User: The target is a type II toxin-antitoxin system VapC family toxin from Bacteroidia.

Target sequence: MGTRYLLDSNTVIDYIAGLHPDEALKWLNQVVDEEINVSVITKIEVLSYNPDKEDNYQILVEFFESAAVFDLTEDIVERTIYLRQKQKIKLPDAVIAATALVNDMKLISRNTKDFKNIKRLEIVDPYKI

Starting minibinder: MKLSEEEIEEIGERALREYLEEKGIEAEESSFLFVRQEGNILNFLVMYQYIEGDRERRGFALLRVDLSKQ

The two are predicted to dock like this:
Amino acid sequence: MGTRYLLDSNTVIDYIAGLHPDEALKWLNQVVDEEINVSVITKIEVLSYNPDKEDNYQILVEFFESAAVFDLTEDIVERTIYLRQKQKIKLPDAVIAATALVNDMKLISRNTKDFKNIKRLEIVDPYKI
Amino acid sequence: MKLSEEEIEEIGERALREYLEEKGIEAEESSFLFVRQEGNILNFLVMYQYIEGDRERRGFALLRVDLSKQ
């Protein structure tokens, strides 16, 4: 019965870096404890963002090894194309939104303005909990 | 407050142990990384691996330790 969540790239980065406020952290610990869902785009963005520190990189690798990493399946590709035809949205964000929609997940993102106007997409801003 | 590396490691070890005890988890392996200090708050990313039934499971959590309450 639980709600399923997809974490965007900034949410993963902020979580690993310990940047979230206490209330958000407690909630995200529960979400992460249940399941970690991310787009393959998020894996790429996060692992390419912090190449300088081997310890941090290895922990990120382990994080994604524990996660359900959603590939660009035909359904997600088609939904991404649709979203980009209907509105101005960056490609990575469109992939993430499409992944959430196709898999019936709520998106956890602090960048709610990037996803506004996407029909049926539910977004939770961890900084406003 | 400035802490030595050894003091941070001791605090992290305790935080991880207490967290796993609260969850009732007997970890096969566990570790933590000191992430950052913000004022008197230490942040640790913890990782652990345990067996549930015949399956291996992994867990992650971000733990905070408030030095003002130590």

All structures and binding outcomes here come from computed models of the complex, not from measurement.

Is the binder mutant R57V predicted to bind better than the starting design, worse, or the same?

Reply: Far worse. Binder R57, on strand 3, only grazes target D33, yet with valine there the binder has no reliable modelled placement. Losing a positive charge near an acidic residue may matter, though so faint a contact hardly explains so large a drop. The starting design remains the baseline.

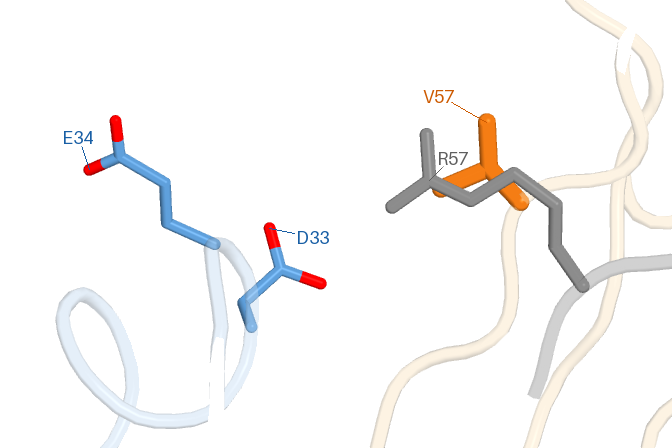
R57V near target D33 and E34, with the old side chain in gray, the new one in orange and target residues in blue. These views use one predicted model apiece and draw its polar contacts as dashes; the description keeps to bonds found in a majority of the models.

User: Rate M47F for predicted binding: helps, hurts, or neutral?

Reply: It hurts. Binder M47, on strand 2, rests against target E62. Phenylalanine keeps that contact and also reaches target I59, so the contacts alone don't account for the decline. A rigid ring may fit this spot less comfortably than flexible methionine.

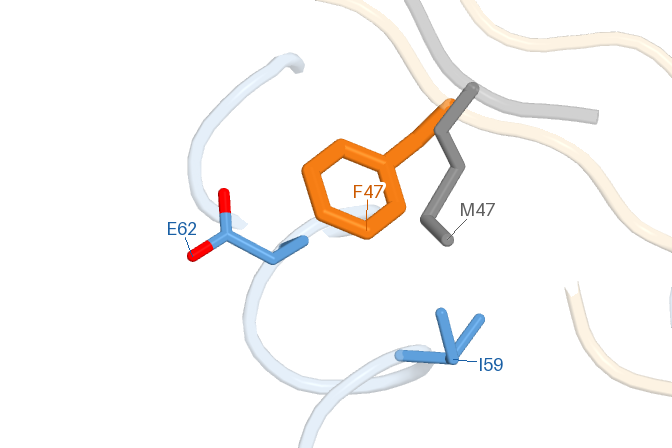
M47F beside target I59 and E62.

User: Is any binding penalty expected from F32S?

Reply: None, and no bonus either. Neither side chain at this strand 1 position makes lasting contact with the target, which probably explains why such a big chemical change is tolerated. Binder R58 loses its contact with target S66 at no evident cost. The baseline keeps F32.

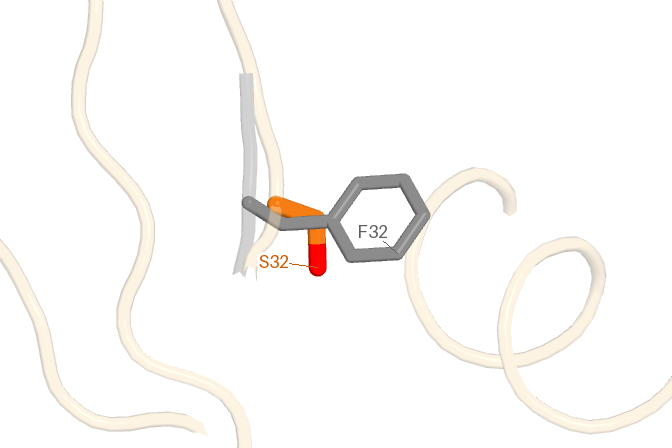
F32S, with no target residue close enough to be drawn.

User: True or false: compared with the baseline, L45E changes predicted binding very little.

Reply: False; predicted binding deteriorates sharply. Binder L45, on strand 2, sits against target I16 and I59, whereas the glutamate mutant finds no convincing position on the target. The likely reason is the cost of burying a charge against two hydrophobic side chains that cannot replace its water.

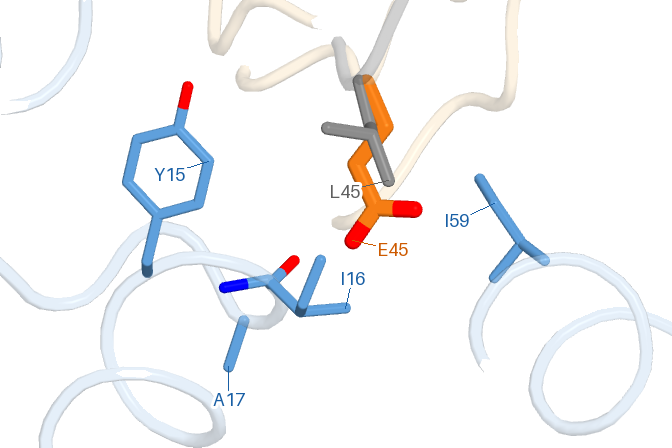
L45E laid onto the baseline's pose, with target Y15, I16, A17 and I59.

User: Does R58L come out better, worse, or the same in modelled binding?

Reply: Worse. Binder R58, on strand 3, forms a salt bridge with target E65 and leans on S66. Leucine preserves the S66 contact but cannot pair with glutamate, suggesting that charge is the useful feature here.

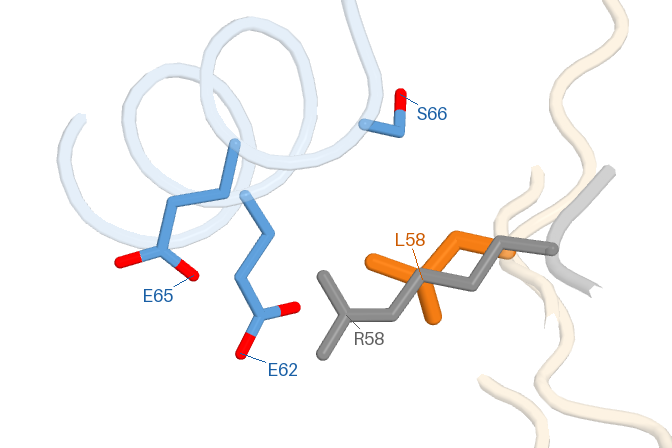
R58L with target E62, E65 and S66.

User: How does L45Y rate: helpful, harmful, or neutral?

Reply: Very harmful to predicted binding. Leucine's contacts with target I16 and I59 give way to a complex that cannot be modelled with confidence. Tyrosine brings both an aromatic ring and a hydroxyl. Like glutamate, it may be putting a polar group where the target offers a greasy surface.

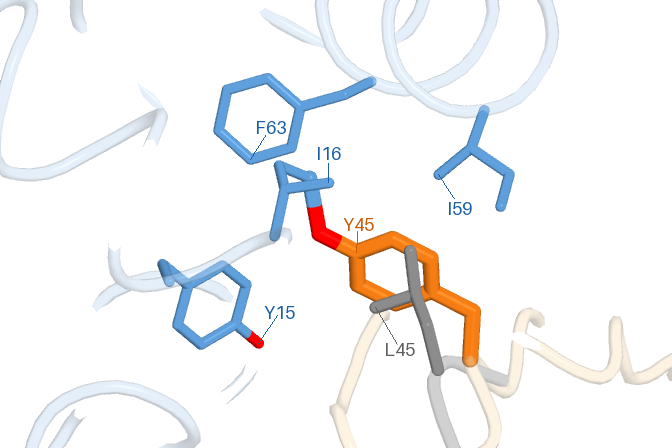
L45Y among target Y15, I16, I59 and F63.

User: Any predicted binding penalty from V35I?

Reply: Yes, a penalty. Valine and isoleucine both touch target A17 from strand 1, but in the mutant the neighbouring binder R36 loses its contact with target L19. The fit may be snug enough that one extra carbon nudges the strand aside.

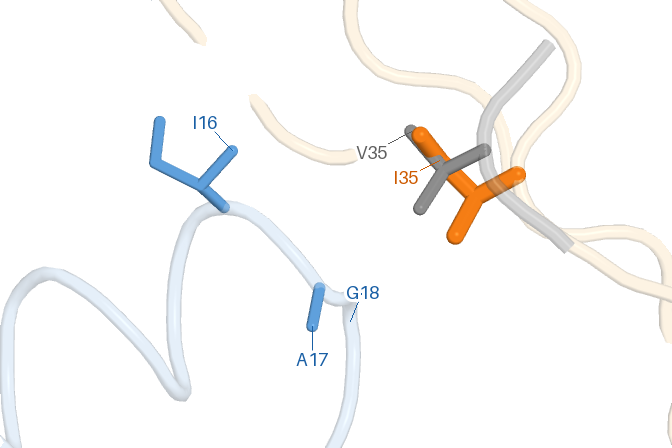
V35I next to target I16, A17 and G18.

User: True or false: F60L makes little difference to computed binding.

Reply: False; computed binding falls steeply. Binder F60, on strand 3, lies against E62, F63 and S66 along a target helix. With leucine, no dependable binding arrangement emerges. Hydrophobicity alone seems insufficient, and the broad aromatic face probably covers this surface in a way leucine cannot.

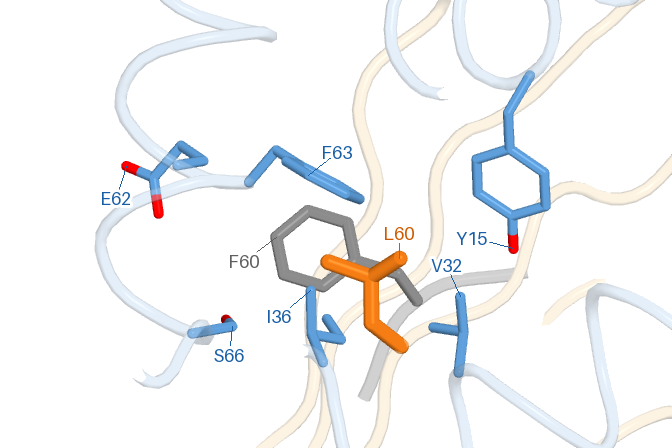
F60L with target Y15, V32, I36, E62, F63 and S66.

User: Is R58K expected to bind better than the baseline, worse, or the same?

Reply: About the same. Lysine only brushes target E65 and S66, where arginine makes a salt bridge and a firmer contact. Taken with R58L, this suggests that a positive charge near the acidic helix matters more than the exact pairing. The baseline keeps R58.

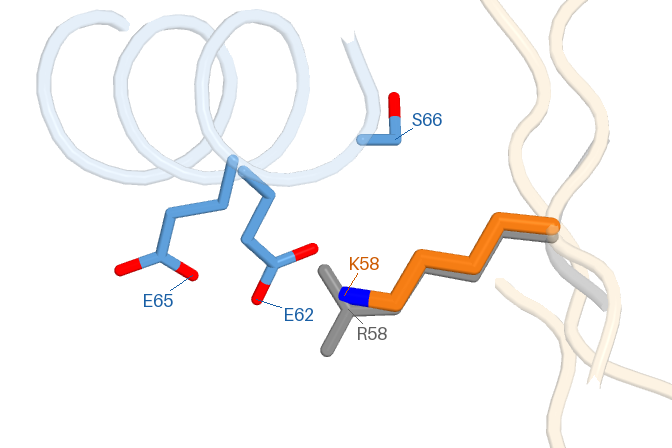
R58K facing target E62, E65 and S66.

User: Does R36Y help, hurt, or leave things unchanged?

Reply: It hurts predicted binding badly. Binder R36, on strand 1, hydrogen-bonds to the backbone of target G18 and rests on L19. The tyrosine mutant has no trustworthy placement. Arginine's long, flexible chain plausibly delivers a hydrogen-bond donor to this target loop at an angle that a stiff ring cannot match.

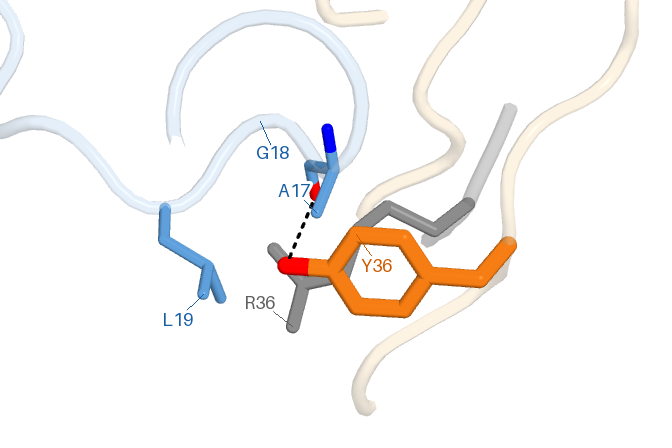
R36Y beside target A17, G18 and L19.

User: Does R57E carry a binding penalty in the predictions?

Reply: Yes, a large one. Arginine's light touch on target D33 disappears, and glutamate makes no consistent contact. Repulsion from target D33 and E34 is possible, but since uncharged valine also fares badly, the simpler inference is that this position benefits from arginine's positive charge.

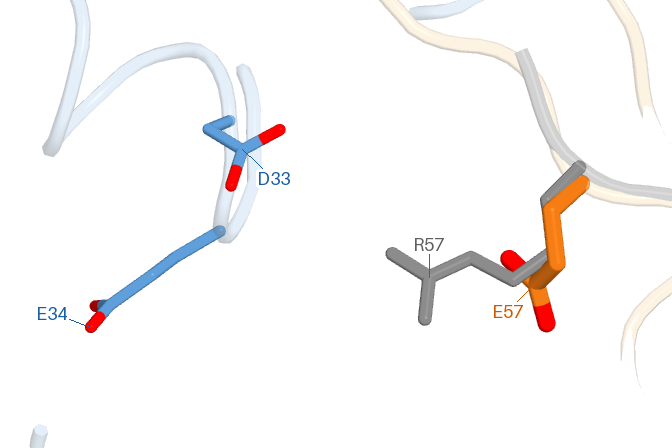
R57E near target D33 and E34.

User: True or false: L45F leaves modelled binding nearly unchanged.

Reply: False; modelled binding improves. Phenylalanine keeps leucine's contacts with target I16 and I59 and adds Y15 and F63. Elsewhere, binder F60 gains target I36, while binder R58 lets go of target S66. The ring appears to fill this hydrophobic patch more fully, which points to the hydroxyl, rather than size, as tyrosine's problem. L45F joins the baseline.

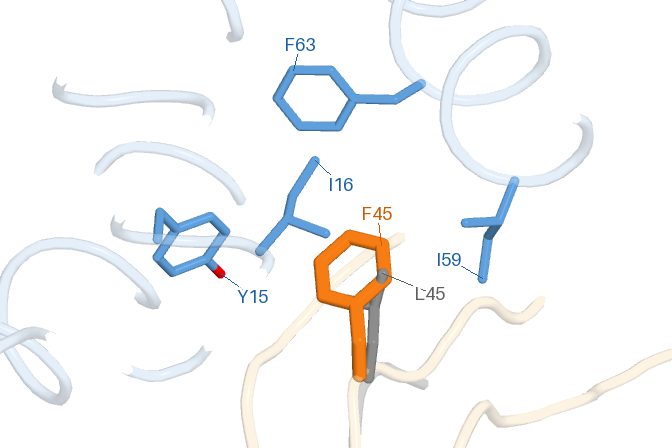
L45F among target Y15, I16, I59 and F63.

User: With F45 in the binder, is M47F better, worse, or the same?

Reply: Worse for predicted binding. In this baseline, binder M47 touches both target I59 and E62. Phenylalanine holds only E62, although binder R58 regains target S66. Methionine may be better able to bend into the space beside binder F45, and it stays.

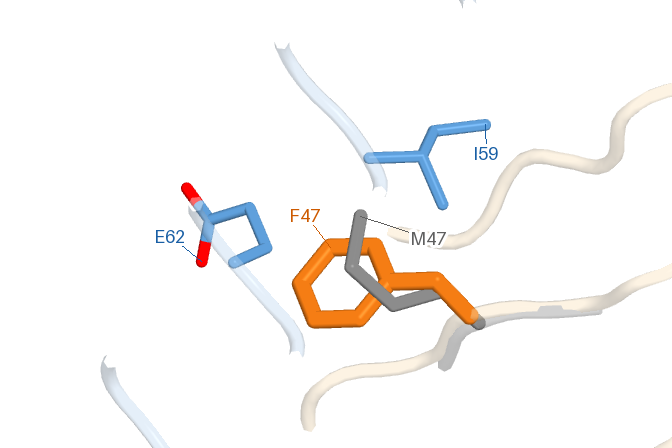
M47F in the L45F background, with target I59 and E62.

User: Rate R64A: helps, hurts, or neutral?

Reply: It hurts computed binding severely. From strand 3, binder R64 hydrogen-bonds to the backbone of target G18 and H20, forms a salt bridge with D22 and lies against L25. Alanine just skims D22 and L25, and binder L33 also loses target N56. Arginine seems to anchor this loop and the following helix through a combination of reach, charge and hydrogen bonding that a methyl group cannot supply.

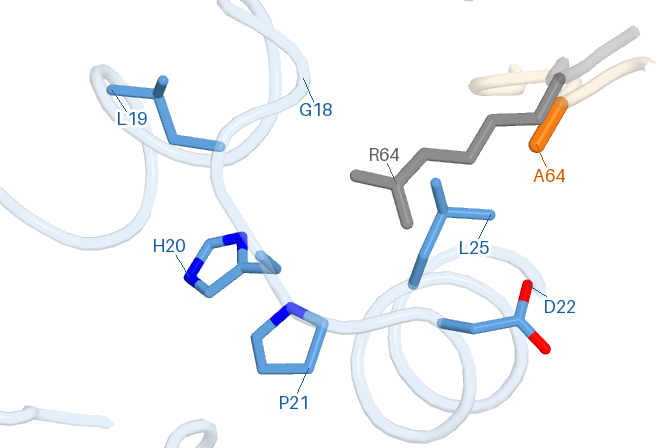
R64A with target G18, L19, H20, P21, D22 and L25.

User: Is there an expected cost to binding from A61G?

Reply: Yes, a heavy one. Both residues at this strand 3 position make only glancing contact with target Y15 and N29, and binder M47 loses target I59. These changes hardly explain the size of the drop. Glycine's flexibility may loosen the strand right beside binder L62, whose backbone hydrogen-bonds to target Y15 and N29.

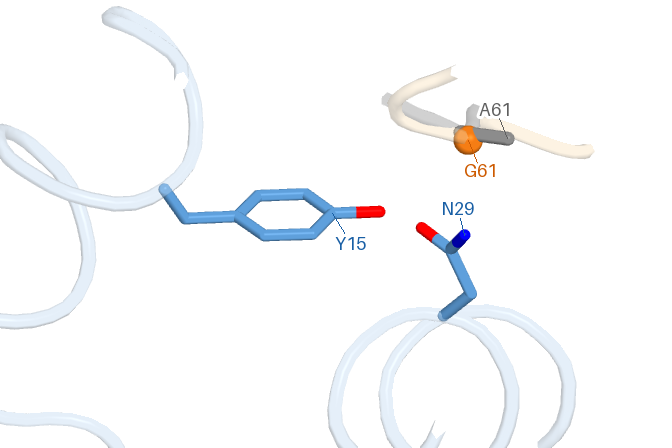
A61G near target Y15 and N29.

User: True or false: F60I has very little effect on predicted binding.

Reply: False; predicted binding deteriorates. Isoleucine retains phenylalanine's contacts with target I36 and F63 but gives up E62 and S66. Binder R36 gains a hydrogen bond to the backbone of target A17, while binder L33, R36 and F45 lose contact with target N56, L19 and Y15, respectively. As with leucine, a smaller aliphatic side chain seems unable to replace the ring.

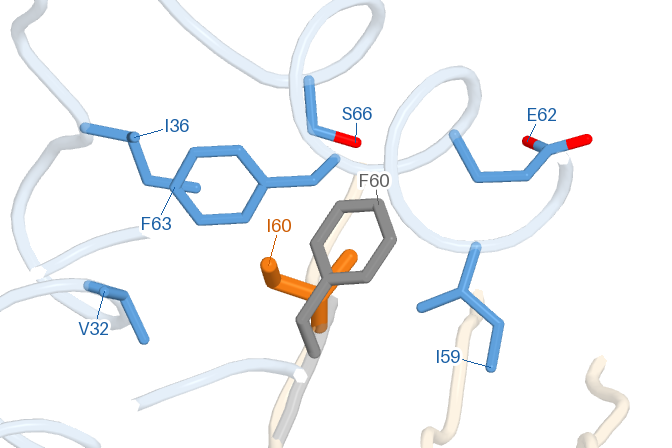
F60I with target V32, I36, I59, E62, F63 and S66.

User: Is G59A modelled to bind better than the baseline, worse, or the same?

Reply: Better. Binder G59, on strand 3, has no persistent target contact, and alanine only brushes target D33. The larger change is at binder R57, which now forms a salt bridge with target D33 and a hydrogen bond to its backbone, though binder F60 loses target I36. Alanine may stiffen the strand and so position the arginine. G59A is carried forward with L45F.

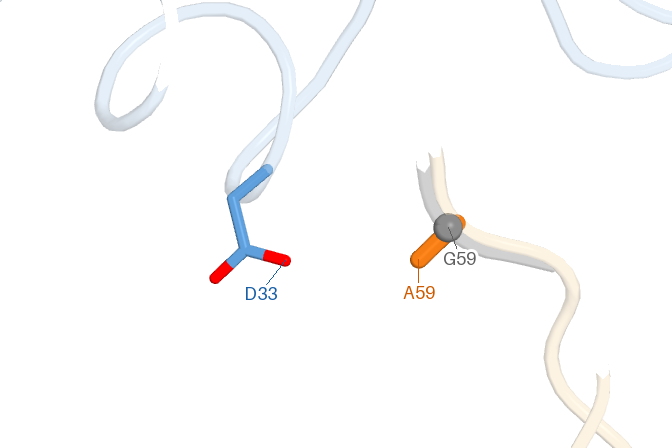
G59A beside target D33.

User: What is the rating for S31K: helps, hurts, or neutral?

Reply: It helps predicted binding. Binder S31, on strand 1, makes no regular contact with the target, but lysine forms a salt bridge with target E62. Binder M47 loses its own contact with that glutamate. A long, positive side chain is plausibly a better partner for this acidic residue than methionine is. S31K enters the baseline.

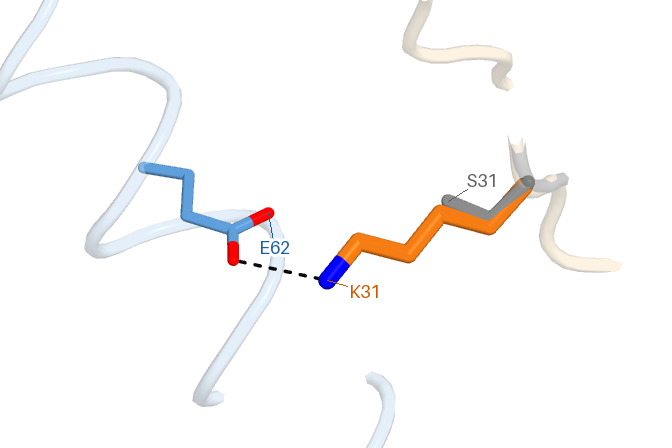
S31K facing target E62.

User: On this baseline, is there any binding penalty from M47F?

Reply: Yes, a large predicted penalty. Methionine and phenylalanine both touch target I59, but the surroundings change. Binder K31 loses its salt bridge with target E62, binder R58 switches from resting against that glutamate to forming a salt bridge with it, and binder R36 stops packing against target G18. The rigid ring again seems an awkward fit, and disrupting the lysine's pairing may add to the cost. M47 stays.

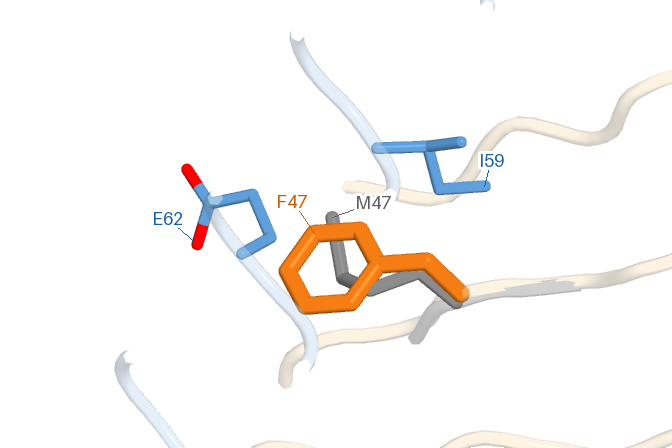
M47F in the background of S31K, L45F and G59A, with target I59 and E62.

User: Which design is best overall, and what does this target want from a binder?

Reply: The best design combines S31K, L45F and G59A. It is predicted to bind far better than the starting design, and its interface is modelled with confidence.

Its sequence is: MKLSEEEIEEIGERALREYLEEKGIEAEESKFLFVRQEGNILNFFVMYQYIEGDRERRAFALLRVDLSKQ

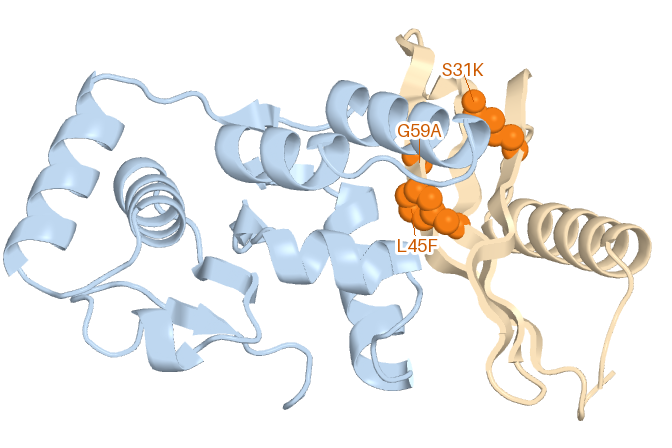
The whole final complex, with the target in pale blue, the binder in pale orange and the side chains changed by S31K, L45F and G59A as orange spheres.

The predictions favor a hydrophobic centre with aromatic rings in particular places. Binder F45 covers target I16, I59 and F63, while binder F60 lies along target E62, F63 and S66. Around them, flexible methionine suits binder position 47 and compact valine suits position 35. Binder L62 adds packing and backbone hydrogen bonds, though no mutant tests it.

At the rim, the predictions favor long, positive side chains. Binder K31, R57, R58 and R64 pair with target E62, D33, E65 and D22, respectively, and lysine appears to serve about as well at position 58. Binder R36 and R64 also hydrogen-bond to the backbone of the target loop that begins at G18. Within strand 3, alanine is preferred to glycine at both 59 and 61, perhaps because it steadies the backbone.

The binder changes to avoid, on these predictions, are a charge or hydroxyl at 45, extra bulk at 35, phenylalanine at 47, leucine or isoleucine at 60, glycine at 61, and loss of the positive side chains at 36, 57, 58 or 64.